Mutating a minibinder against PulL

The target is the pullulanase secretion protein PulL, from the Klebsiella/Raoultella group.

Target sequence: MNKINASPQAMLIVRLAAAQAPLHWQLFAPGEPHHEASGRWPTDDASPFPALAEQYPAWVLIPASDCAFHSLTLPAGLRKPPLQVAPFLLEEQLADDVEATHFALLHRQQAQCEIVAVQRQKMRDWLARCESLSLQPLALTPDVLALPWQPPAWSAVAGGRAVADPPPAVGRHGGGKTSG

Starting binder sequence: MKKKYILAQLRIFLAHMAKMFGLDEDDKEEIMEEVEEEIEEEDDGDYENMYAAIQILLEAVRKQLRRKQ

A model of the two together, with the target as the first chain:
């Protein structure tokens, strides 16, 4: 087959895990469904992942446990972009030095902003891991792992792997009973 | 996480997929209408994770591409 075709017919969805734990990958190939596959990496079994990572672009999901999420309201009359003011507005709340923090805007509705904050070193680590895996990331997006929200039980049995500082039914949303 | 954040990220994801799979603006809007309907059926929007939301999007894209064949 001639691989100089400008239209690759597949892409990867990759869920990175914390530290060096195995990742999960999925090949989405809607024009060739029998080529679709998924798995973990690394693995003891033969795996197509190393070749796929080199061949296809990837949408990469990074662990939400490494991210801090913030809701803020922009001051009235402020004309600067949200990301220019977020470090100042959030400085007292950050665990780390604001200069060592990477900010991204997740969503904005009028004056309400949802901001993610990540240590810059963590971002560098994730990008370096992508490079070592030969991935071609289109984007890195926080992933909230699908864990059952069982407020009493998850504190006892689920292993505590829900969002760092578990948000069982938290904030104003109906699933949370703790302020967020 | 809020449904609005999930939908905004899915639109970004779809924009990349549209370049790769030949989806035009009408295709993208039809896809997002289906995705929004499925996500809106769940009342408390913070229970979906991004990976699960992506699966909903992938199925909508697959359906749209099949119709174009």
């Amino acid at each position: 087959m001639n691989k100089i075709n400008a239209s690759p017919q597949a892409m990867l969805i990759v869920r990175l895990a914390a530290a060096q734990a195995p990742l999960h990958w999925q090949l989405f190939a809607p024009g060739e469904p029998h080529h679709e596959a998924s798995g973990r990496w690394p693995t003891d079994d033969a795996s197509p992942f190393p070749a796929l990572a080199e061949q296809y672009p990837a949408w990469v999901l990074i662990p939400a446990s490494d991210c801090a999420f913030h809701s803020l309201t922009l001051p009235a009359g402020l004309r600067k972009p949200p990301l220019q003011v977020a470090p100042f507005l959030l400085e007292e709340q950050l665990a780390d030095d604001v200069e060592a923090t990477h900010f991204a805007l997740l969503h904005r509705q009028q004056a309400q902003c949802e901001i993610v904050a990540v240590q810059r070193q963590k971002m560098r680590d994730w990008l370096a891991r992508c490079e070592s895996l030969s991935l071609q990331p289109l984007a890195l997006t926080p992933d909230v792992l699908a864990l059952p929200w069982q407020p009493p039980a998850w504190s006892a049995v689920a292993g505590g792997r829900a969002v760092a500082d578990p948000p069982p039914a938290v904030g104003r949303h109906g699933g949370g009973k703790t302020s967020g | 996480m809020k449904k609005k954040y999930i939908l905004a990220q899915l639109r970004i994801f779809l924009a990349h997929m549209a370049k790769m799979f030949g989806l035009d603006e009408d295709d993208k809007e039809e896809i997002m209408e289906e995705v929004e309907e499925e996500i809106e059926e769940e009342d408390d929007g913070d229970y979906e994770n991004m990976y699960a939301a992506i699966q909903i999007l992938l199925e909508a894209v697959r359906k749209q591409l099949r119709r174009k064949q």

All structures and binding changes here are computed, and none has been confirmed by measurement.

In step 1, Lys2Arg/Lys4Arg seems inconsequential for predicted binding. In the binder's first helix, position 4 trades a hydrogen bond to target Gln109 for one to His107, while Arg2 only grazes target Leu145. Both mutations preserve positive charge, which may explain the small effect. The starting design remains the parent, the best design so far on which each step builds.

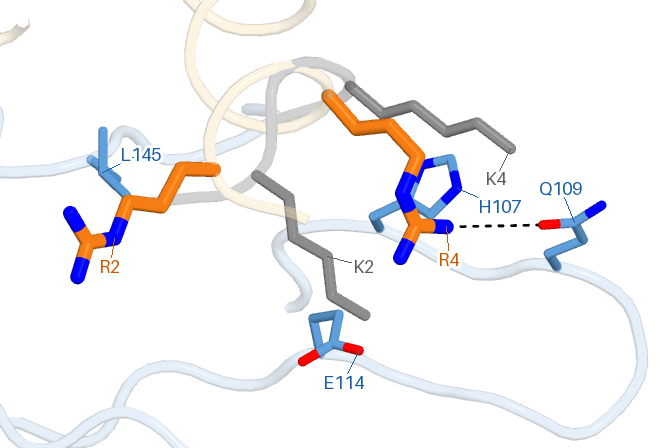
Lys2Arg/Lys4Arg near target His107, Gln109 and Leu145, with old side chains in gray, new ones in orange and target residues in blue. Here and below, any dashes link polar atoms that lie close in one sampled model; a bond that most other predictions lack is treated as absent in the text.

Step 2, Asn49Trp/Tyr51Val, gives predicted affinity on a par with the parent. In the binder's third helix, Tyr51 lies against target Ile13, Arg15, His24 and Leu61 and hydrogen-bonds to Gln26. The smaller valine keeps only Arg15, and the binder's new loop tryptophan finds no lasting partner. The contacts do not explain why this costs so little. Neither mutation is kept.

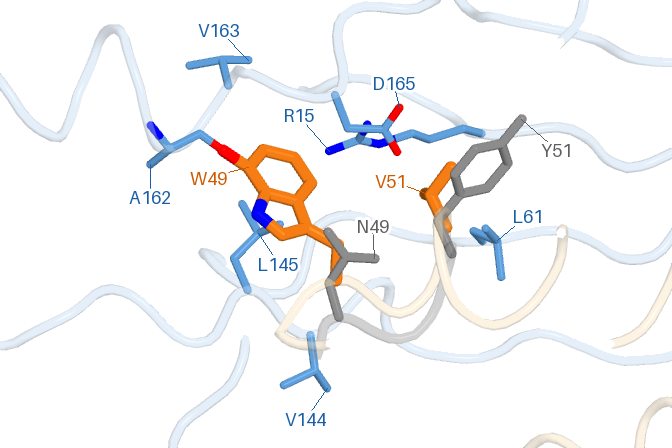
Asn49Trp/Tyr51Val with target Arg15, Leu61, Val144 and Leu145.

In step 3, modeling suggests that Met20Gln/Phe21Arg costs the binder much of its affinity. In the first helix, Met20 rests on target Met11 and Pro57, and Phe21 on target Gln9, Ala10, Met11, Phe28 and Pro30. Both replacements hydrogen-bond to target Gln9 but give up most of that packing. Polar groups are probably poor cover for such a greasy patch, and the parent stays.

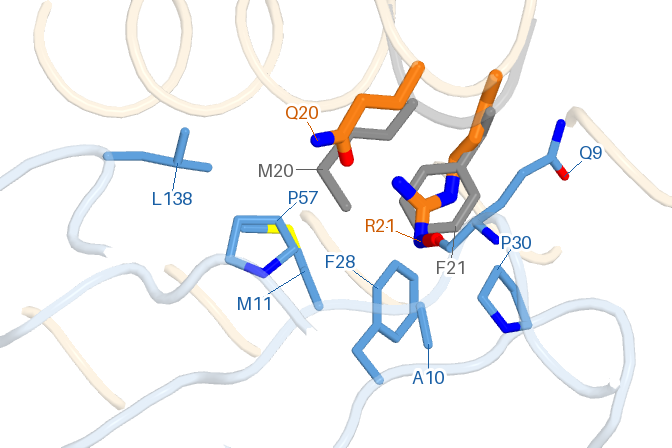
Met20Gln/Phe21Arg with target Gln9, Met11, Phe28, Pro30 and Pro57.

Step 4, Asp44Asn/Arg62Leu, is predicted to preserve affinity. Binder loop position 44 hardly meets the target. In the third helix, Arg62 leans on target Phe28 and forms a salt bridge with Glu36, whereas leucine touches target Pro30 instead. The salt bridge appears dispensable here, but the pair is not carried forward.

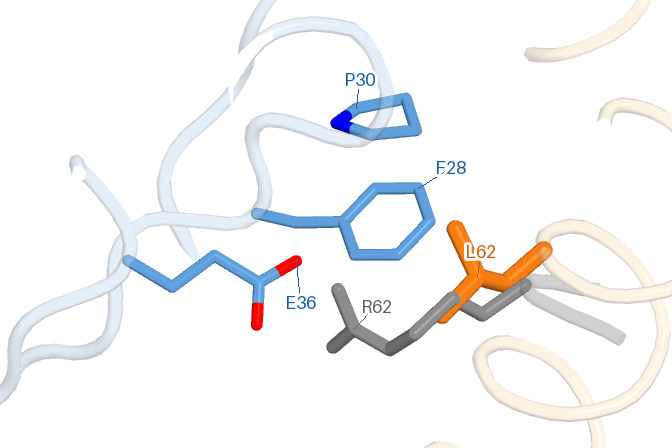
Arg62Leu with target Phe28, Pro30 and Glu36.

With His16Met/Gln55Thr in step 5, the binder is predicted to underperform the parent. Its first helix loses the contact between His16 and target Trp59, and its third loses the hydrogen bond from Gln55 to target Gln26, perhaps because threonine is too short. Either loss could be responsible, and both mutations are dropped.

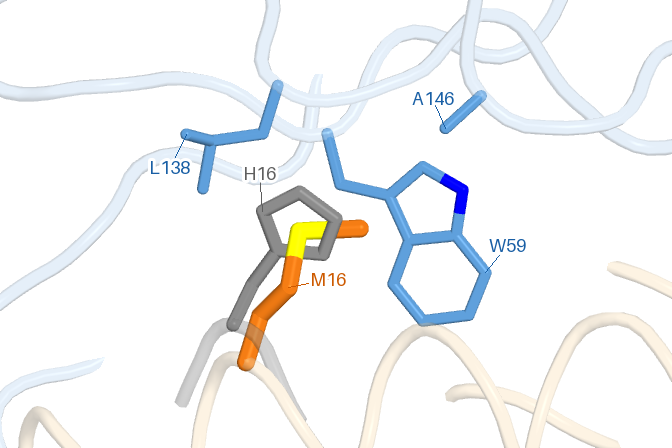
His16Met with target Trp59 and Leu138.

With Tyr51Lys/Arg62Thr installed in step 6, the design is expected to be an inferior binder. Lys51 replaces a broad aromatic contact with a positive charge beside target Arg15, where repulsion is likely. Thr62 loses the salt bridge and only brushes target Phe28 and Pro30. The parent is unchanged.

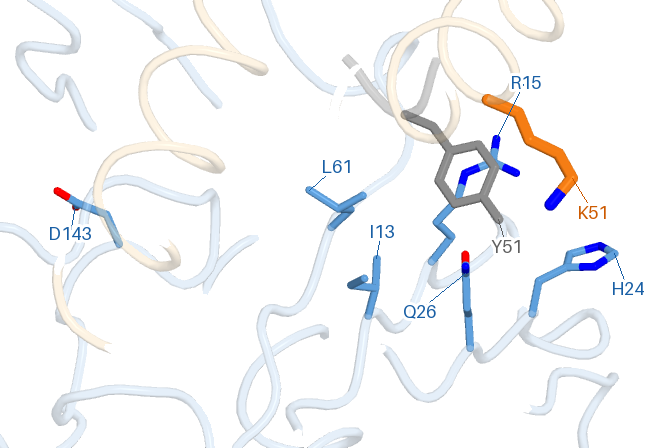
Tyr51Lys with target Ile13, Arg15, Gln26 and Leu61.

In step 7, Asn49Tyr/Arg62Tyr seems unfavorable to predicted binding. Binder Tyr49 settles on target Val144, Tyr62 covers target Phe28 and Pro30, and binder Met50 gains a backbone hydrogen bond with target Asp143. The salt bridge goes, but step 4 tolerates that, so the contacts leave the decline unexplained. The pair is discarded.

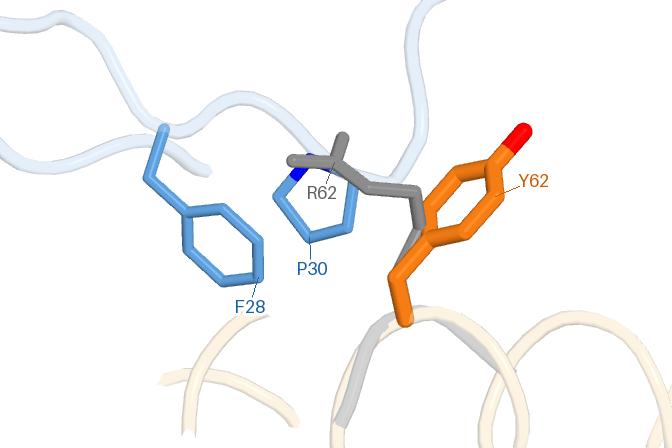
Arg62Tyr with target Phe28 and Pro30, the old binder overlaid on the new pose.

Step 8, Lys4Gln/Arg62Phe, brings a large predicted affinity loss. Binder position 4 loses its hydrogen bond to target Gln109, and Phe62 gives up the salt bridge while spreading over target Ala10, Phe28 and Pro30. A ring at 62 may pull the binder into a poorer position, though neither mutation is tested alone. Neither is retained.

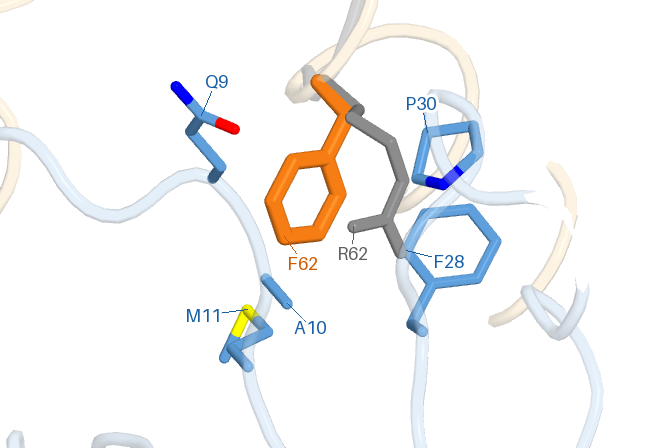
Arg62Phe with target Ala10, Phe28 and Pro30, the old binder overlaid on the new pose.

In step 9, modeling suggests that the binder with Met17Ala/Asp44Glu retains its affinity. Met17, in the first helix, sits against target Met11 and Phe28, while alanine scarcely reaches Met11. Binder Glu44 has no stable partner. Bulk at position 17 therefore looks optional, but the parent stays as it is.

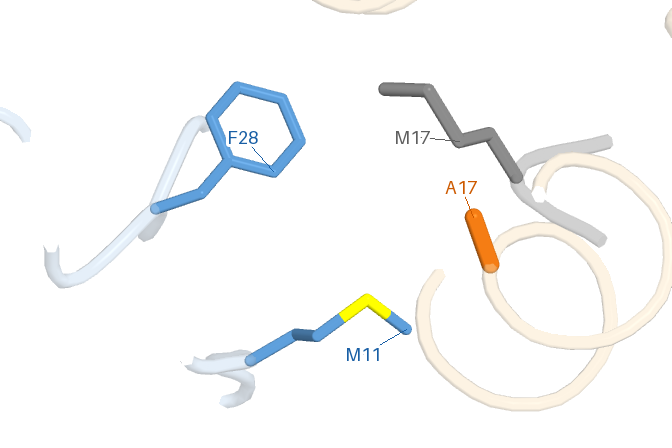
Met17Ala with target Met11 and Phe28.

Step 10, Phe13Leu/Glu48Asp, is predicted to enhance affinity. In the first helix, Leu13 keeps the contact with target Trp59 and adds Met11, and as the binder shifts, its Met20 reaches target Leu138. Binder loop position 48, previously out of contact, just skims target Ala64. The smaller, branched leucine may fit this nonpolar strand surface better, although the credit cannot be divided. This variant becomes the parent.

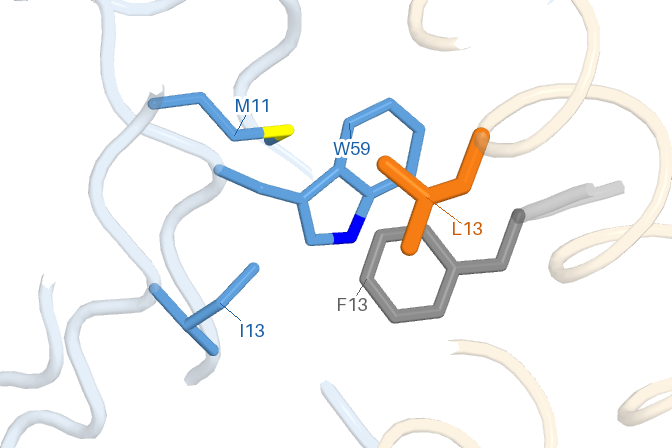
Phe13Leu with target Met11, Ile13 and Trp59.

With Phe21Leu/Tyr51Ser in step 11, the binder is predicted to fall far below the new parent. Leu21 holds target Pro30 but lets go of Gln9, Ala10 and Phe28. Ser51 hydrogen-bonds to target Arg15 but loses Leu61 and Gln26. Removing both rings probably leaves too much surface uncovered, and the pair is dropped.

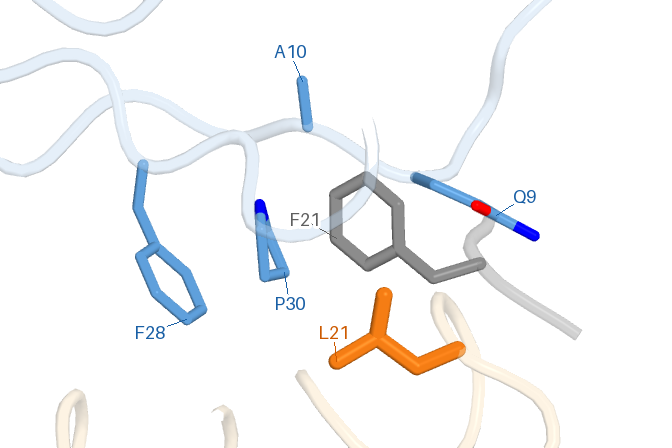
Phe21Leu with target Gln9, Ala10, Phe28 and Pro30.

With Met50Trp/Val61Trp installed in step 12, the design is expected to be a far weaker binder. Both third-helix positions reach further: 50 adds target Val144 to Asp143, and 61 adds target Pro30 to Phe28. However, binder Ile12, Leu13 and His16 lose target Trp59, Met11 and Leu138, respectively. The bulky rings may lever the first helix out of place. The parent stands.

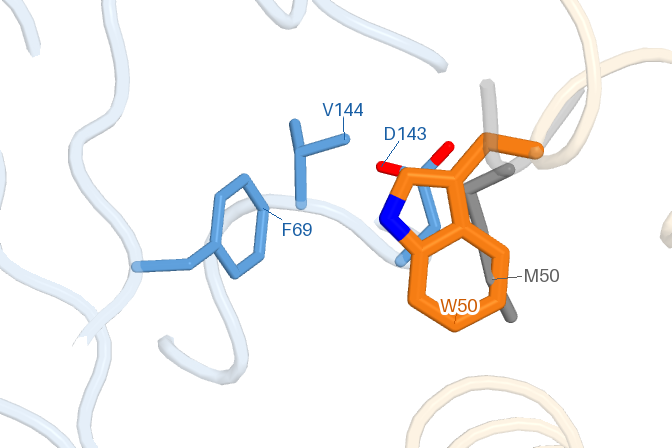
Met50Trp with target Asp143 and Val144, the old binder overlaid on the new pose.

In step 13, Met17Tyr/Leu65Phe seems strongly unfavorable to predicted binding. Tyr17 meets target Met11 and Phe28 just as methionine does, and third-helix position 65 adds target Gly31 to Pro30. Meanwhile binder Ile12, Leu13 and Ile54 lose target Trp59, Met11 and Ile13, respectively. Extra bulk again may disturb neighboring contacts, and neither mutation is kept.

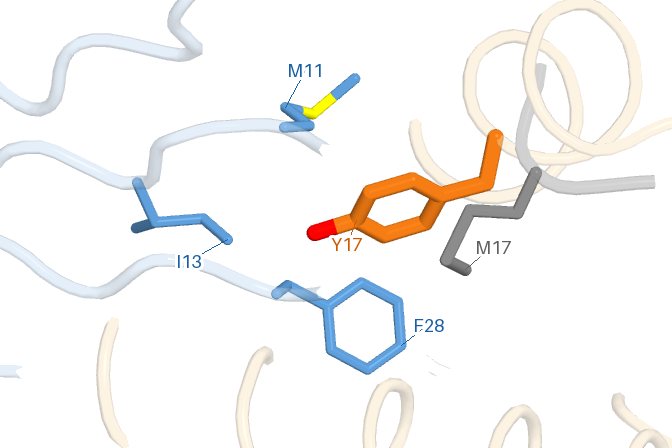
Met17Tyr with target Met11, Ile13 and Phe28.

Step 14, Ile12Glu/Tyr51Trp, leaves predicted affinity about level. Trp51 gives up tyrosine's hydrogen bond but lies across target Ile13, Arg15, Gln26 and Leu61. First-helix position 12 still touches target Trp59, now with a charged side chain less suited to a ring face. The effects could cancel, or both could be neutral. The parent is retained.

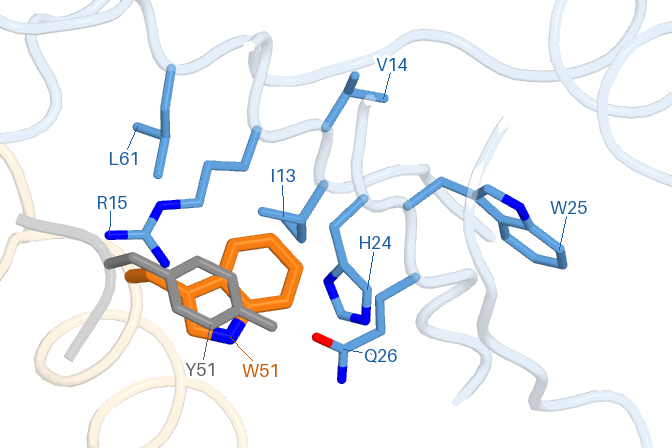
Tyr51Trp with target Ile13, Arg15, Gln26 and Leu61.

With Tyr5Ile/Tyr51Trp in step 15, the binder is predicted to outbind the parent. Early in the first helix, Tyr5 touches target Val144 and hydrogen-bonds to the Pro142 backbone, whereas isoleucine nestles against target Leu106, Glu114 and Leu145. Binder Ile6 also reaches Leu145, and binder Asp48 and Met50 gain backbone-to-backbone hydrogen bonds with target Leu145 and Asp143, respectively.

Binder Trp51 makes the same contacts as in step 14. The difference may thus come from the compact, nonpolar Ile5 letting the binder settle against the target loop, from keeping Ile12, or from both. This variant becomes the parent.

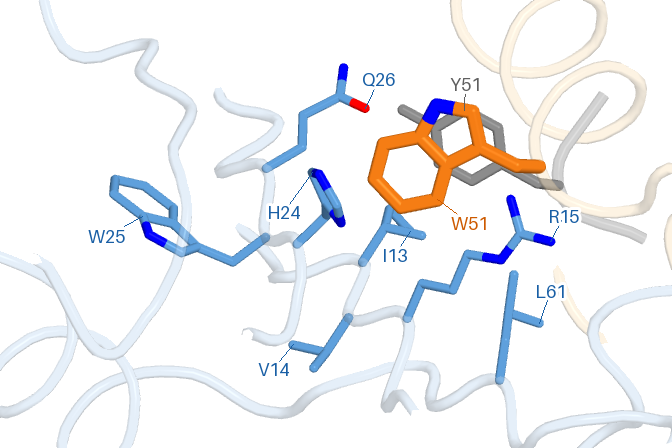
Tyr51Trp among target Ile13, Arg15, His24, Gln26 and Leu61.

Step 16, Met17Tyr/Asp48Phe, is predicted to lower affinity sharply. Phe48 keeps the backbone bond with target Leu145 but loses Val144. Tyr17 still touches target Met11 and Phe28, while nearby binder Phe21 loses target Ala10. These modest changes hardly explain so large a drop, though the echo of step 13 casts suspicion on tyrosine at 17. The pair is discarded.

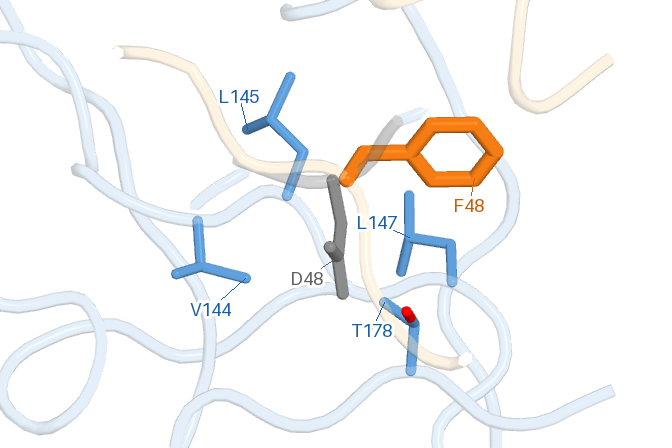
Asp48Phe with target Val144, Leu145 and Leu147.

With Leu13Tyr/Ile54Val in step 17, the binder is predicted to trail the parent. Tyr13 hydrogen-bonds to target Trp59 and Thr141 but leaves Met11. In the third helix, the shorter Val54 keeps target Ile13 and swaps Leu61 for Trp59. The new polar bonds apparently do not repay the lost nonpolar packing, so the parent stays.

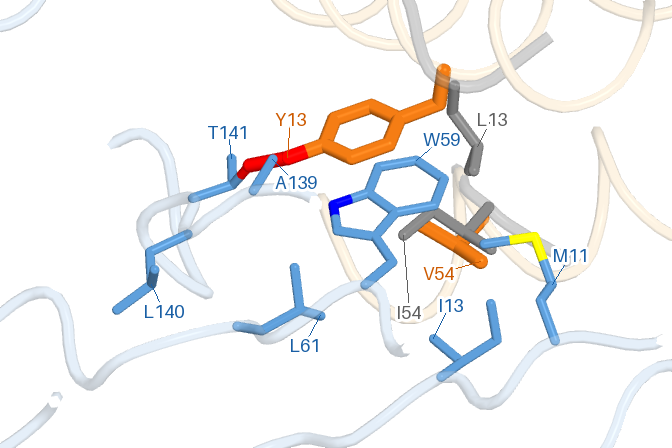
Leu13Tyr/Ile54Val with target Met11, Ile13, Trp59, Leu61 and Thr141.

With Leu13Glu/Phe21Tyr installed in step 18, the design is expected to be a much poorer binder. Glu13 loses target Met11 and puts a charge against Trp59, while Tyr21 hydrogen-bonds to the backbone of target Gln9 but loses Ala10. Binder Ile6, His16 and Met20 also shed contacts, despite gains along the third helix. Burying polar groups is a plausible cost, and neither mutation is kept.

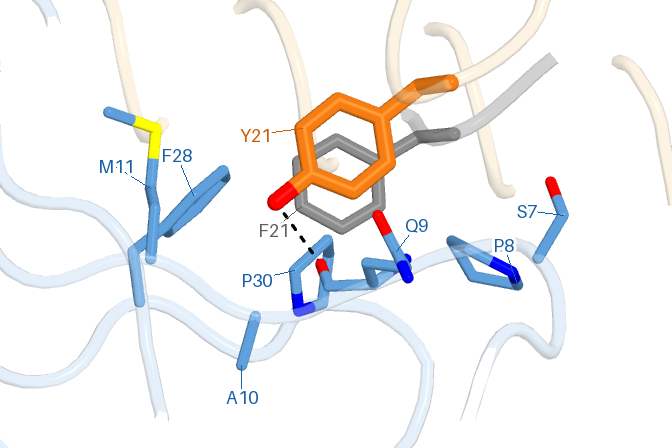
Phe21Tyr with target Gln9, Ala10, Phe28 and Pro30.

The best design overall comes from step 15. It carries Tyr5Ile/Phe13Leu/Glu48Asp/Tyr51Trp, has a confidently modeled interface, and is predicted to bind far better than the start.

Final binder sequence: MKKKIILAQLRILLAHMAKMFGLDEDDKEEIMEEVEEEIEEEDDGDYDNMWAAIQILLEAVRKQLRRKQ

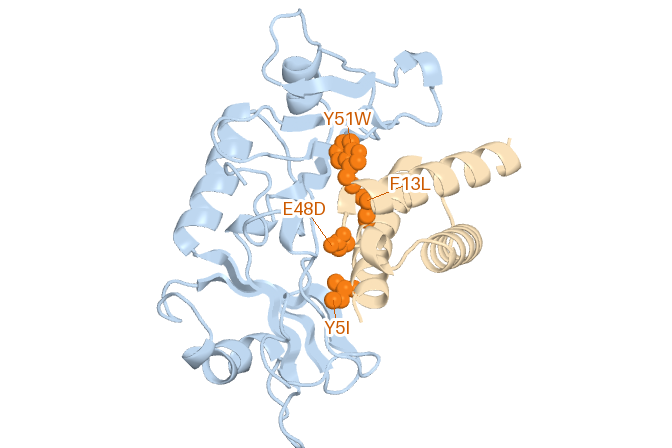
The final complex, with the target in pale blue, the binder in pale orange and side chains that differ from the start as orange spheres.

Because the mutations come in pairs, lessons about single positions are inferences. Against PulL, the predictions favor nonpolar side chains of well-matched size. On the binder's first helix, that means isoleucine at 5 against target Leu106 and Leu145, leucine at 13 against target Met11 and Trp59, methionine at 20 against target Met11 and Pro57, and phenylalanine at 21 against target Ala10, Phe28 and Pro30. Every variant that replaces Phe21 is predicted to be far worse.

On the third helix, the predictions favor a broad aromatic at 51 over target Ile13, Arg15 and Leu61, although valine is tolerated in one pairing. The best design also keeps binder His16 and the hydrogen bond from binder Gln55 to target Gln26, and ties the backbone at binder positions 48 and 50 to target Leu145 and Asp143.

The predictions disfavor variants with charges at binder positions 13, 21 or 51, or with large rings at 17, 50, 61, 62 or 65. Added contacts and hydrogen bonds often accompany a predicted loss, so a mutation is best judged by what happens across the whole interface.